# Designing a minibinder for a TPM domain-containing protein

The target is a TPM domain-containing protein from Pseudomonadota.

Target sequence: MTTAVGAQALAKSRLRRWVSHVATTPMTVRRVFPPHVLAAIGGAIELAEAGHSGEIRFVVEGSLPWAFLRRNAPVRRRALALFSELRVWDTEHNNGVLIYVELADRGVEIVADRGIAKRVEPATWHRICQALKDQCKAGQFEAGAVGAVQEVGALLQCHFPLAPGETRVNELPDRPLAI

Starting binder: SEERRRVFEEFKREARELLRVARANGSISFEQRKQVIALIFLFIRMLKELGVGLTREEFKEVLEVIKEEGFEDVLKEVLEEQPEVREIYERLMN

Here is the predicted structure of the unmutated complex.
Amino acid sequence: MTTAVGAQALAKSRLRRWVSHVATTPMTVRRVFPPHVLAAIGGAIELAEAGHSGEIRFVVEGSLPWAFLRRNAPVRRRALALFSELRVWDTEHNNGVLIYVELADRGVEIVADRGIAKRVEPATWHRICQALKDQCKAGQFEAGAVGAVQEVGALLQCHFPLAPGETRVNELPDRPLAI
Amino acid sequence: SEERRRVFEEFKREARELLRVARANGSISFEQRKQVIALIFLFIRMLKELGVGLTREEFKEVLEVIKEEGFEDVLKEVLEEQPEVREIYERLMN
Repeated sequence: MTTAVGAQALAKSRLRRWVSHVATTPMTVRRVFPPHVLAAIGGAIELAEAGHSGEIRFVVEGSLPWAFLRRNAPVRRRALALFSELRVWDTEHNNGVLIYVELADRGVEIVADRGIAKRVEPATWHRICQALKDQCKAGQFEAGAVGAVQEVGALLQCHFPLAPGETRVNELPDRPLAI
Repeated sequence: SEERRRVFEEFKREARELLRVARANGSISFEQRKQVIALIFLFIRMLKELGVGLTREEFKEVLEVIKEEGFEDVLKEVLEEQPEVREIYERLMN
């Protein structure tokens, strides 16, 4: 049995979410993640990857696809789908990490493959996500994104360092994706 | 009940806002405007599943909001093209 208060809260929550998503445009994404910010993130990924054998992907998306909104799917469901679609799992040591920012819900998700996830406590990922969320809320999108990349890079360097003289094999693109 | 009326008035207000935002967003195509209409109908079905289904008169109020916000032509195409939306429409109007 659903109370009228529960139905009211559900109605508000879903409709407001849809309004936020419809209001978010490609211009919104470009305004907060312009080409020079995406380039800075890409450079941070490249620099971070110099010291480890892992892979970092960064994706920003303005609003969820309609199929996800229709089902009222959480932002994490979209992040998991992108992890699969972008083949972040396709690394020799299962050490790919996806950083996903969704603007309409102000969502931040980190999806880490098994190789790195088993070596890092869940609270660490939550802290990195929260820090990025806070920076985005403060309008510091570049600093937040670069900081998150640096923190993930430090974790990968800690657990999957390159030996001196070892040649890095880049298994995934470094360039951020803006959707 | 008074709580039920409050839920409907909030739904109607939020649906109007959704349509206004969709109308104002120059990046949204006619096909995407159809998706907005479909979302409103999907939400109406969800309200029924939660025990707060619309009366016929309340549904007419929602149709008037759709018309007032300039989506009448969009609605006509959705009803022609999407059986699920048409079924919801017919059940509430019949």

Every structure and every effect on binding described here is computed rather than measured.

## The face that meets the target's helix

Problem 1. What do the binder substitutions F11E, in helix 1, and Q35F, in helix 2, do together?

Solution. They are expected to hurt badly, so the starting design remains the running best. Originally, F11 rests against target L15 and Q35 against target W66, but the variant cannot be placed reliably on the target. A charge beside a leucine is plausibly costly, though either substitution could be responsible.

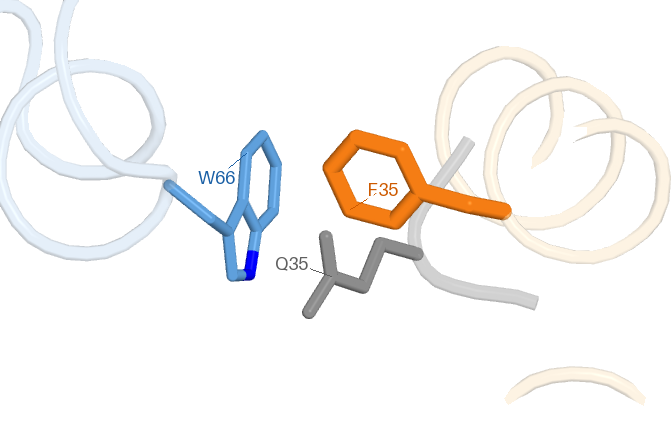
Q35F beside target W66, with the old side chain gray, the new one orange and the target blue. The close-ups each come from a single predicted structure, whose polar contacts are dashed; the text goes by what most predictions agree on, which may be fewer bonds.

Problem 2. How does E10F, in helix 1, fare?

Solution. It is predicted to be harmless but no improvement, and is not kept. E10 forms a hydrogen bond with target Q8 and a salt bridge with target K12, whereas F10 lies against target A11 and K12. Nonpolar contact may roughly repay the lost polar bonds.

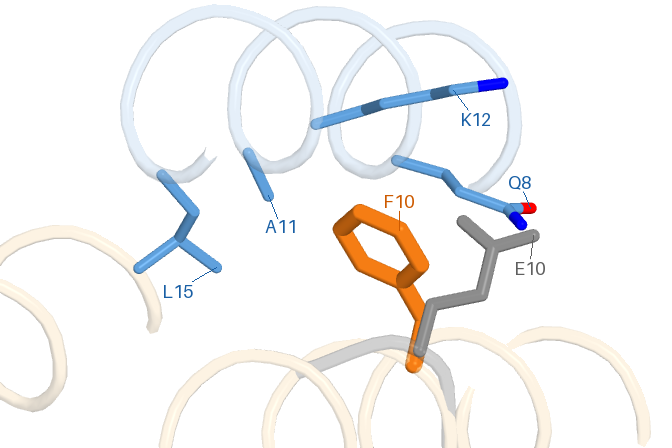
E10F with target Q8, A11, K12 and L15.

Problem 3. What follows from V21I, late in helix 1?

Solution. The variant is a poorer predicted binder, and valine stays. V21 sits against target V22 and A23. One extra carbon leaves the binding arrangement uncertain, suggesting a close fit.

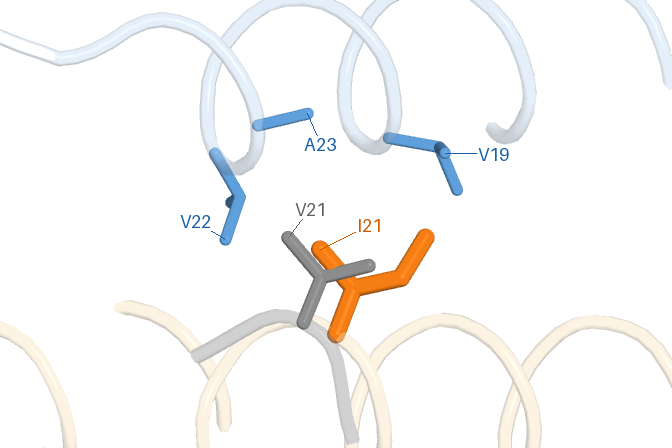
V21I with target V19, V22 and A23.

Problem 4. Does V21M, with its flexible side chain, suit that spot?

Solution. No, it is far inferior by the score and is dropped. No dependable model emerges to replace valine's contacts with target V22 and A23. Methionine may be too long despite its flexibility.

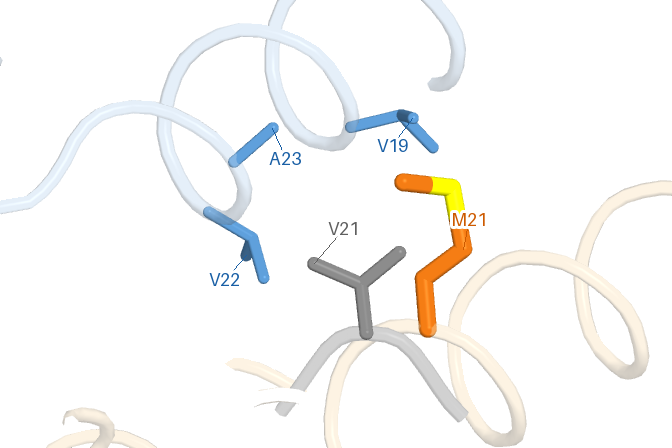
V21M with target V19, V22 and A23.

Problem 5. What about an aromatic ring, V21Y?

Solution. It is predicted to be very harmful, and V21 is retained. The fit against target V22 and A23 again becomes uncertain. All three replacements exceed valine in size, so limited room is a reasonable inference.

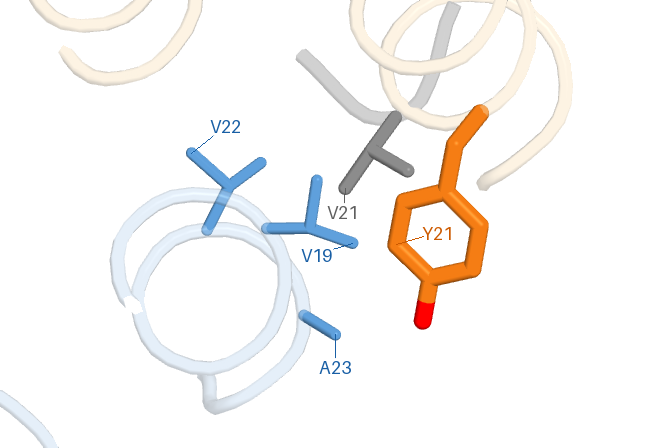
V21Y with target V19, V22 and A23.

## Along binder helix 2

Problem 6. What is the effect of Q35R?

Solution. The variant is predicted to bind more weakly and is set aside. Q35 touches target W66. Arginine can stack on tryptophan, but no trustworthy complex is obtained here, so the contacts offer no explanation.

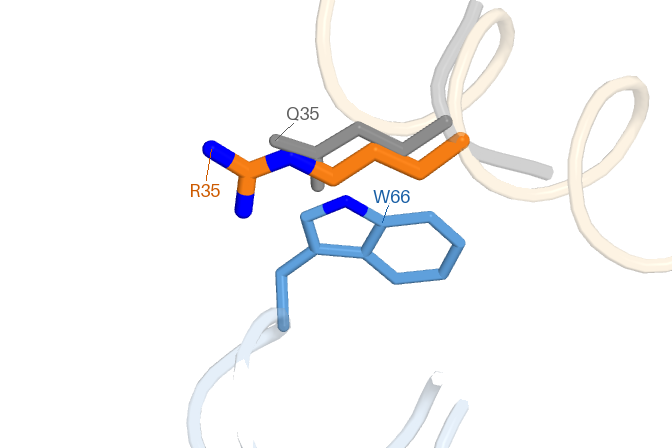
Q35R beside target W66.

Problem 7. How does L47F, farther along helix 2, compare with the running best?

Solution. It is expected to help greatly and becomes the running best. L47 has no lasting target contact, while F47 reaches target A11, whose small side chain probably leaves room for a ring. Elsewhere, binder I28 and V36 gain contact with target W66, and binder M46 with target A11. Binder E3, E10 and L39 lose their packing against target A4, Q8 and W66 respectively, suggesting that the whole binder settles differently.

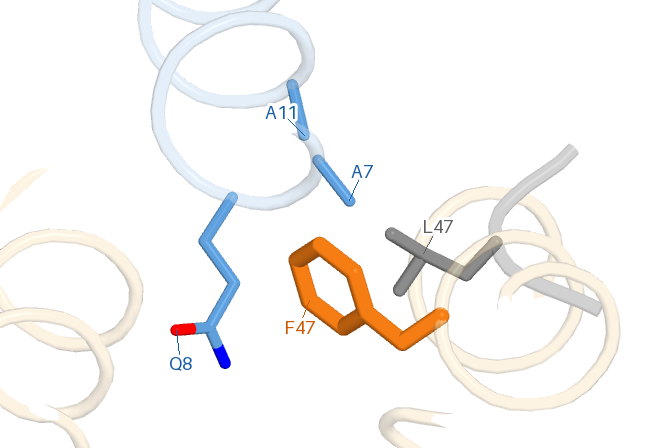
L47F with target A7, Q8 and A11.

Problem 8. What happens when F43W and F47W enlarge two neighbouring rings?

Solution. The pair is inferior by the score, and both phenylalanines stay. F43 touches target A11, R14 and L15; W43 exchanges R14 for target W18 and hydrogen-bonds to the A11 backbone. W47 keeps target A11 and adds target A7 and Q8. Binder L39 and L42 also gain contacts, although I28 leaves target W66. These changes do not readily explain the result, and they show that more contact need not mean a better design.

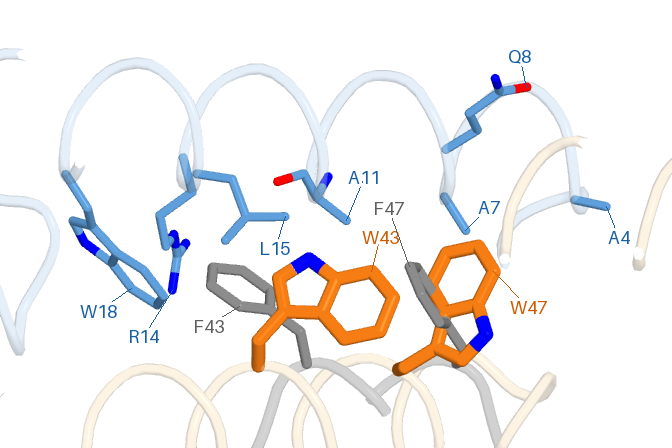
F43W and F47W with target A4, A7, Q8, A11, R14, L15 and W18.

Problem 9. How do Q32I and M46E, far apart on helix 2, fare together?

Solution. They give a much poorer predicted binder and are discarded. In the running best, Q32 meets target W66 and M46 meets target A11; the variant has no reliable placement. Glutamate may be ill suited to a nonpolar contact, but its effect cannot be separated from that of Q32I.

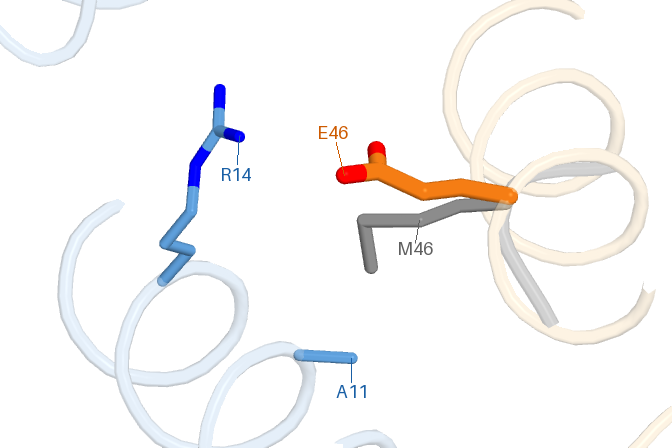
M46E with target A11 and R14, the variant laid onto the earlier design's pose.

Problem 10. What does M46F do alone?

Solution. It is expected to hurt severely, so methionine remains. M46 touches target A11, whereas F46 makes no consistent target contact. A flexible chain may reach where a rigid ring cannot.

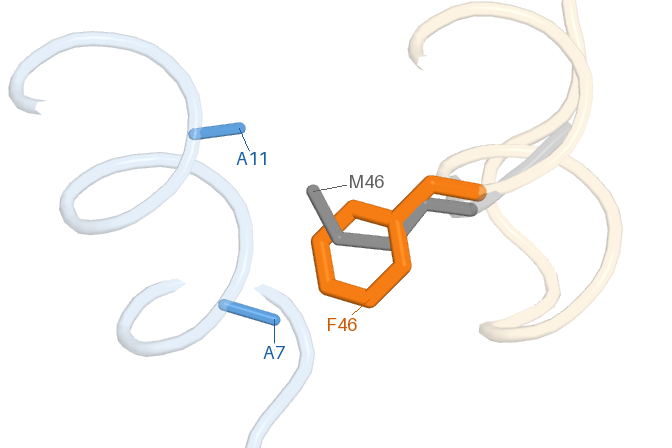
M46F with target A7 and A11.

## The binder's loop and its flanking helices

Problem 11. What comes of N25S, in the loop after helix 1?

Solution. The variant is predicted to bind far more weakly and is not kept. N25 hydrogen-bonds to the backbone of target V22 and touches target T25. With serine the complex is uncertain, perhaps because the shorter side chain cannot reach that backbone.

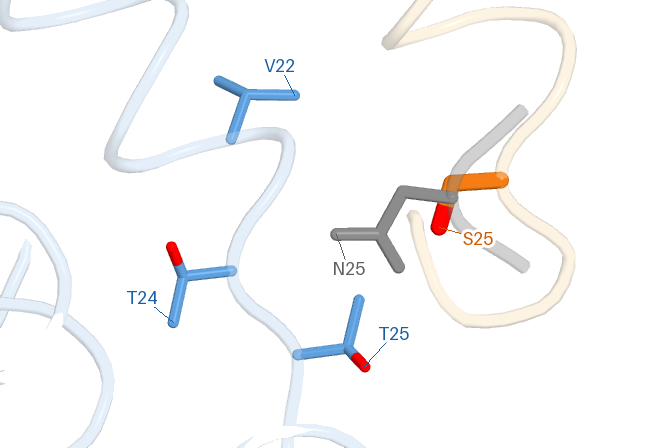
N25S with target V22, T24 and T25.

Problem 12. What is the result of combining L39F and L50A in helix 2?

Solution. The pair is predicted to be helpful, and both enter the running best. L39 touches target W18, while F39 spans target L15 and W18. A50 preserves leucine's contact with target A7, and binder M46 gains target R14. The ring may cover the hydrophobic patch better, or alanine may allow a closer approach; neither is tested alone.

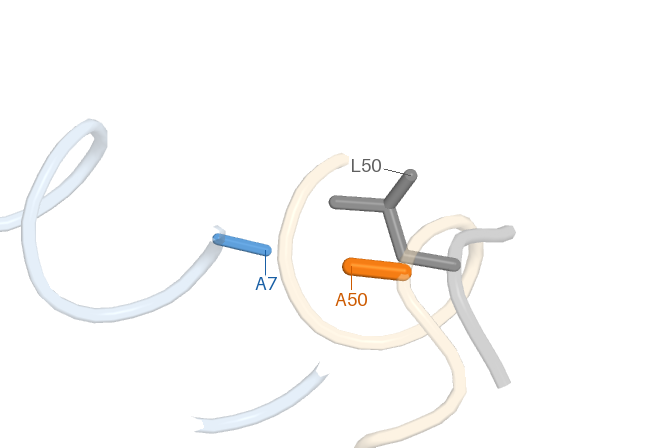
L50A beside target A7.

Problem 13. How do F39W and M46S, in the same helix, change things?

Solution. They are far inferior by the score and are dropped. W39 keeps target W18 but trades target L15 for W66 and L69. S46 loses methionine's contacts with target A11 and R14. Binder E10 gains a hydrogen bond to target Q8, but Q35 loses one to target R70 and A50 leaves target A7. Reduced packing along the target helix, from either substitution or both, is a plausible cause.

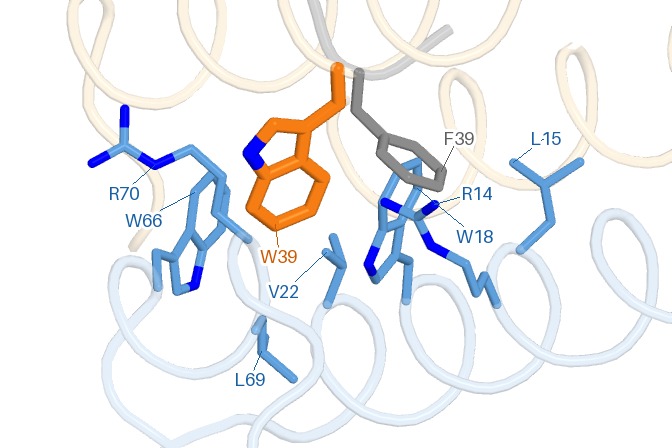
F39W with target R14, L15, W18, V22, W66, L69 and R70.

Problem 14. What does L42D, a new negative charge on helix 2, do?

Solution. Predicted binding is essentially unchanged, and L42 stays. Leucine only grazes target R14, and aspartate forms no steady target contact. A nearby opposite charge does not guarantee a salt bridge.

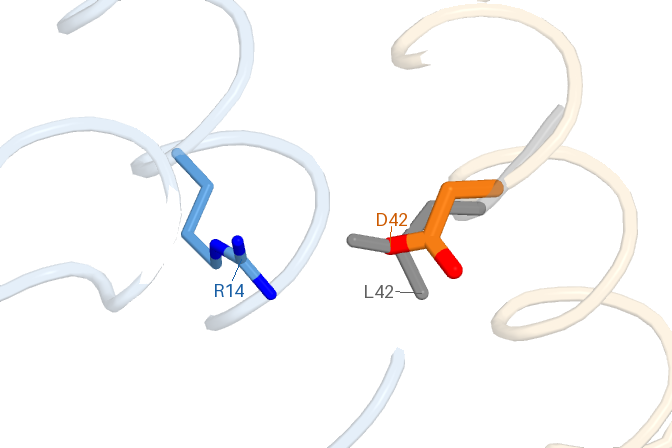
L42D near target R14.

Problem 15. How does V21I in helix 1 fare alongside Q32Y in helix 2?

Solution. Together they are predicted to be very harmful, and neither is kept. V21 contacts target V22 and A23, and Q32 contacts target W66, but the variant's position is unresolved. V21I alone is unfavorable in trial 3, so it probably contributes; the share of Q32Y is unknown.

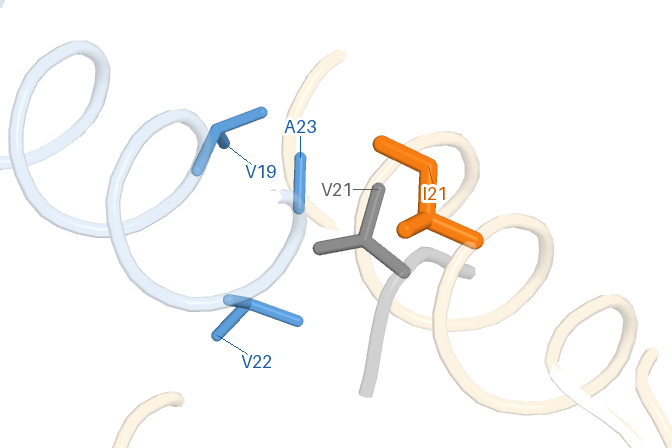
V21I with target V19, V22 and A23.

Problem 16. What happens with I28W in the loop?

Solution. It yields a much poorer predicted binder, so I28 remains. Isoleucine nestles against target W66, while tryptophan gives no dependable complex. Its bulk may crowd that contact or distort the loop.

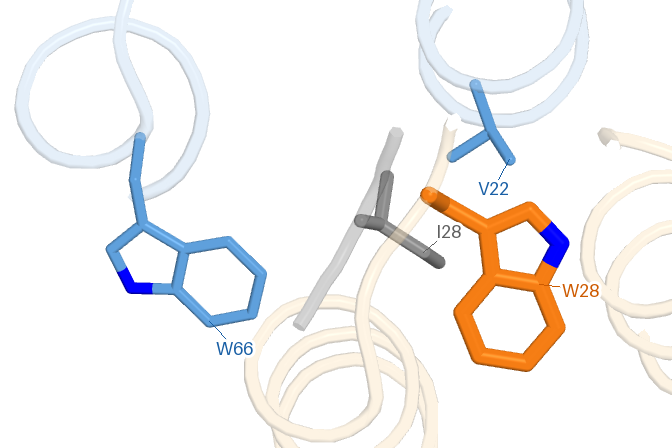
I28W with target V22 and W66.

Problem 17. What do E10F in helix 1 and F43E in helix 2 do together?

Solution. The variant is predicted to bind more tightly and becomes the running best. F10 gives up glutamate's salt bridge to target K12 and lies along target K12 and R16, whose long, positively charged side chains can suit an aromatic ring. E43 trades phenylalanine's contacts with target A11 and L15 for a salt bridge to target R14. The neutral result for E10F in trial 2 hints that this bridge matters, but that trial uses a different background, so the credit stays with the pair.

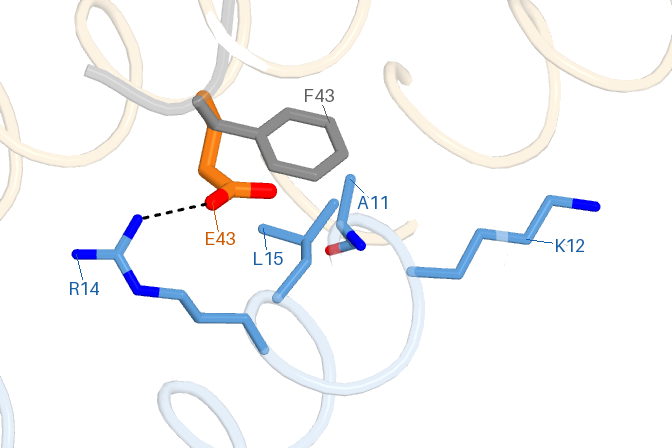
F43E with target A11, K12, R14 and L15.

Problem 18. How does Q32R, early in helix 2, fare?

Solution. It is expected to hurt greatly and is rejected. Q32 lies against target W66, whereas R32 hydrogen-bonds to target S63 and the backbone of target L64. Binder I28 also loses target W66, F11 loses target L15 and F10 loses target R16. New contacts with target A4, Q8 and T25 apparently fail to compensate.

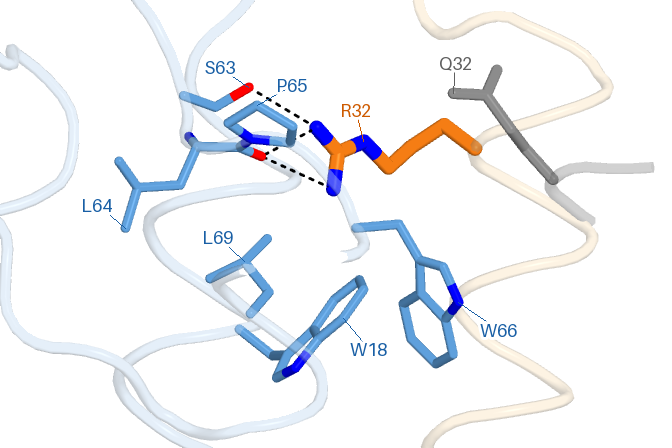
Q32R with target W18, S63, L64, P65, W66 and L69.

## The whole interface

The overall best design carries E10F, L39F, F43E, L47F and L50A. It is a far better predicted binder than the start, with a confidently modelled interface.

Final binder: SEERRRVFEFFKREARELLRVARANGSISFEQRKQVIAFIFLEIRMFKEAGVGLTREEFKEVLEVIKEEGFEDVLKEVLEEQPEVREIYERLMN

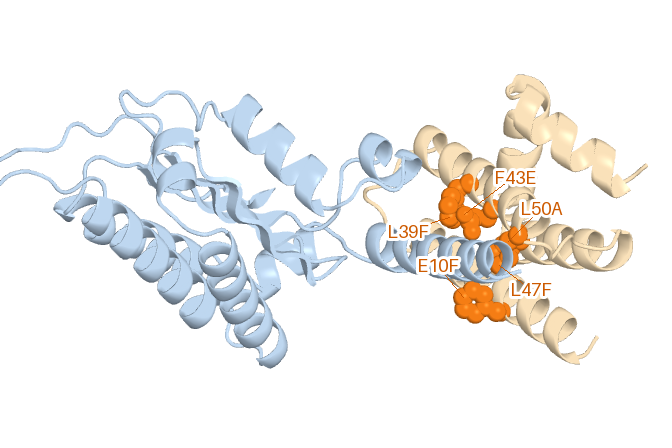
The final complex, with the target pale blue, the binder pale orange and side chains that differ from the start as orange spheres.

The predictions favor hydrophobic coverage of the target's helix. The clearest case is binder F47 over target A11, with flexible M46 nearby. Binder F11, L18 and F39 cover the patch around target L15 and W18, with F39 favored together with a small A50. Binder glutamates E14 and E43 pair with target R16 and R14 respectively, with E43 favored together with aromatic F10.

They also favor keeping compact binder V21 against target V22 and A23, N25 for its hydrogen bond to the target backbone, and I28, Q32 and Q35 around target W66. They argue against larger side chains at binder positions 21 and 28, serine at 25, arginine at 32 or 35, phenylalanine at 46 and paired tryptophans at 43 and 47.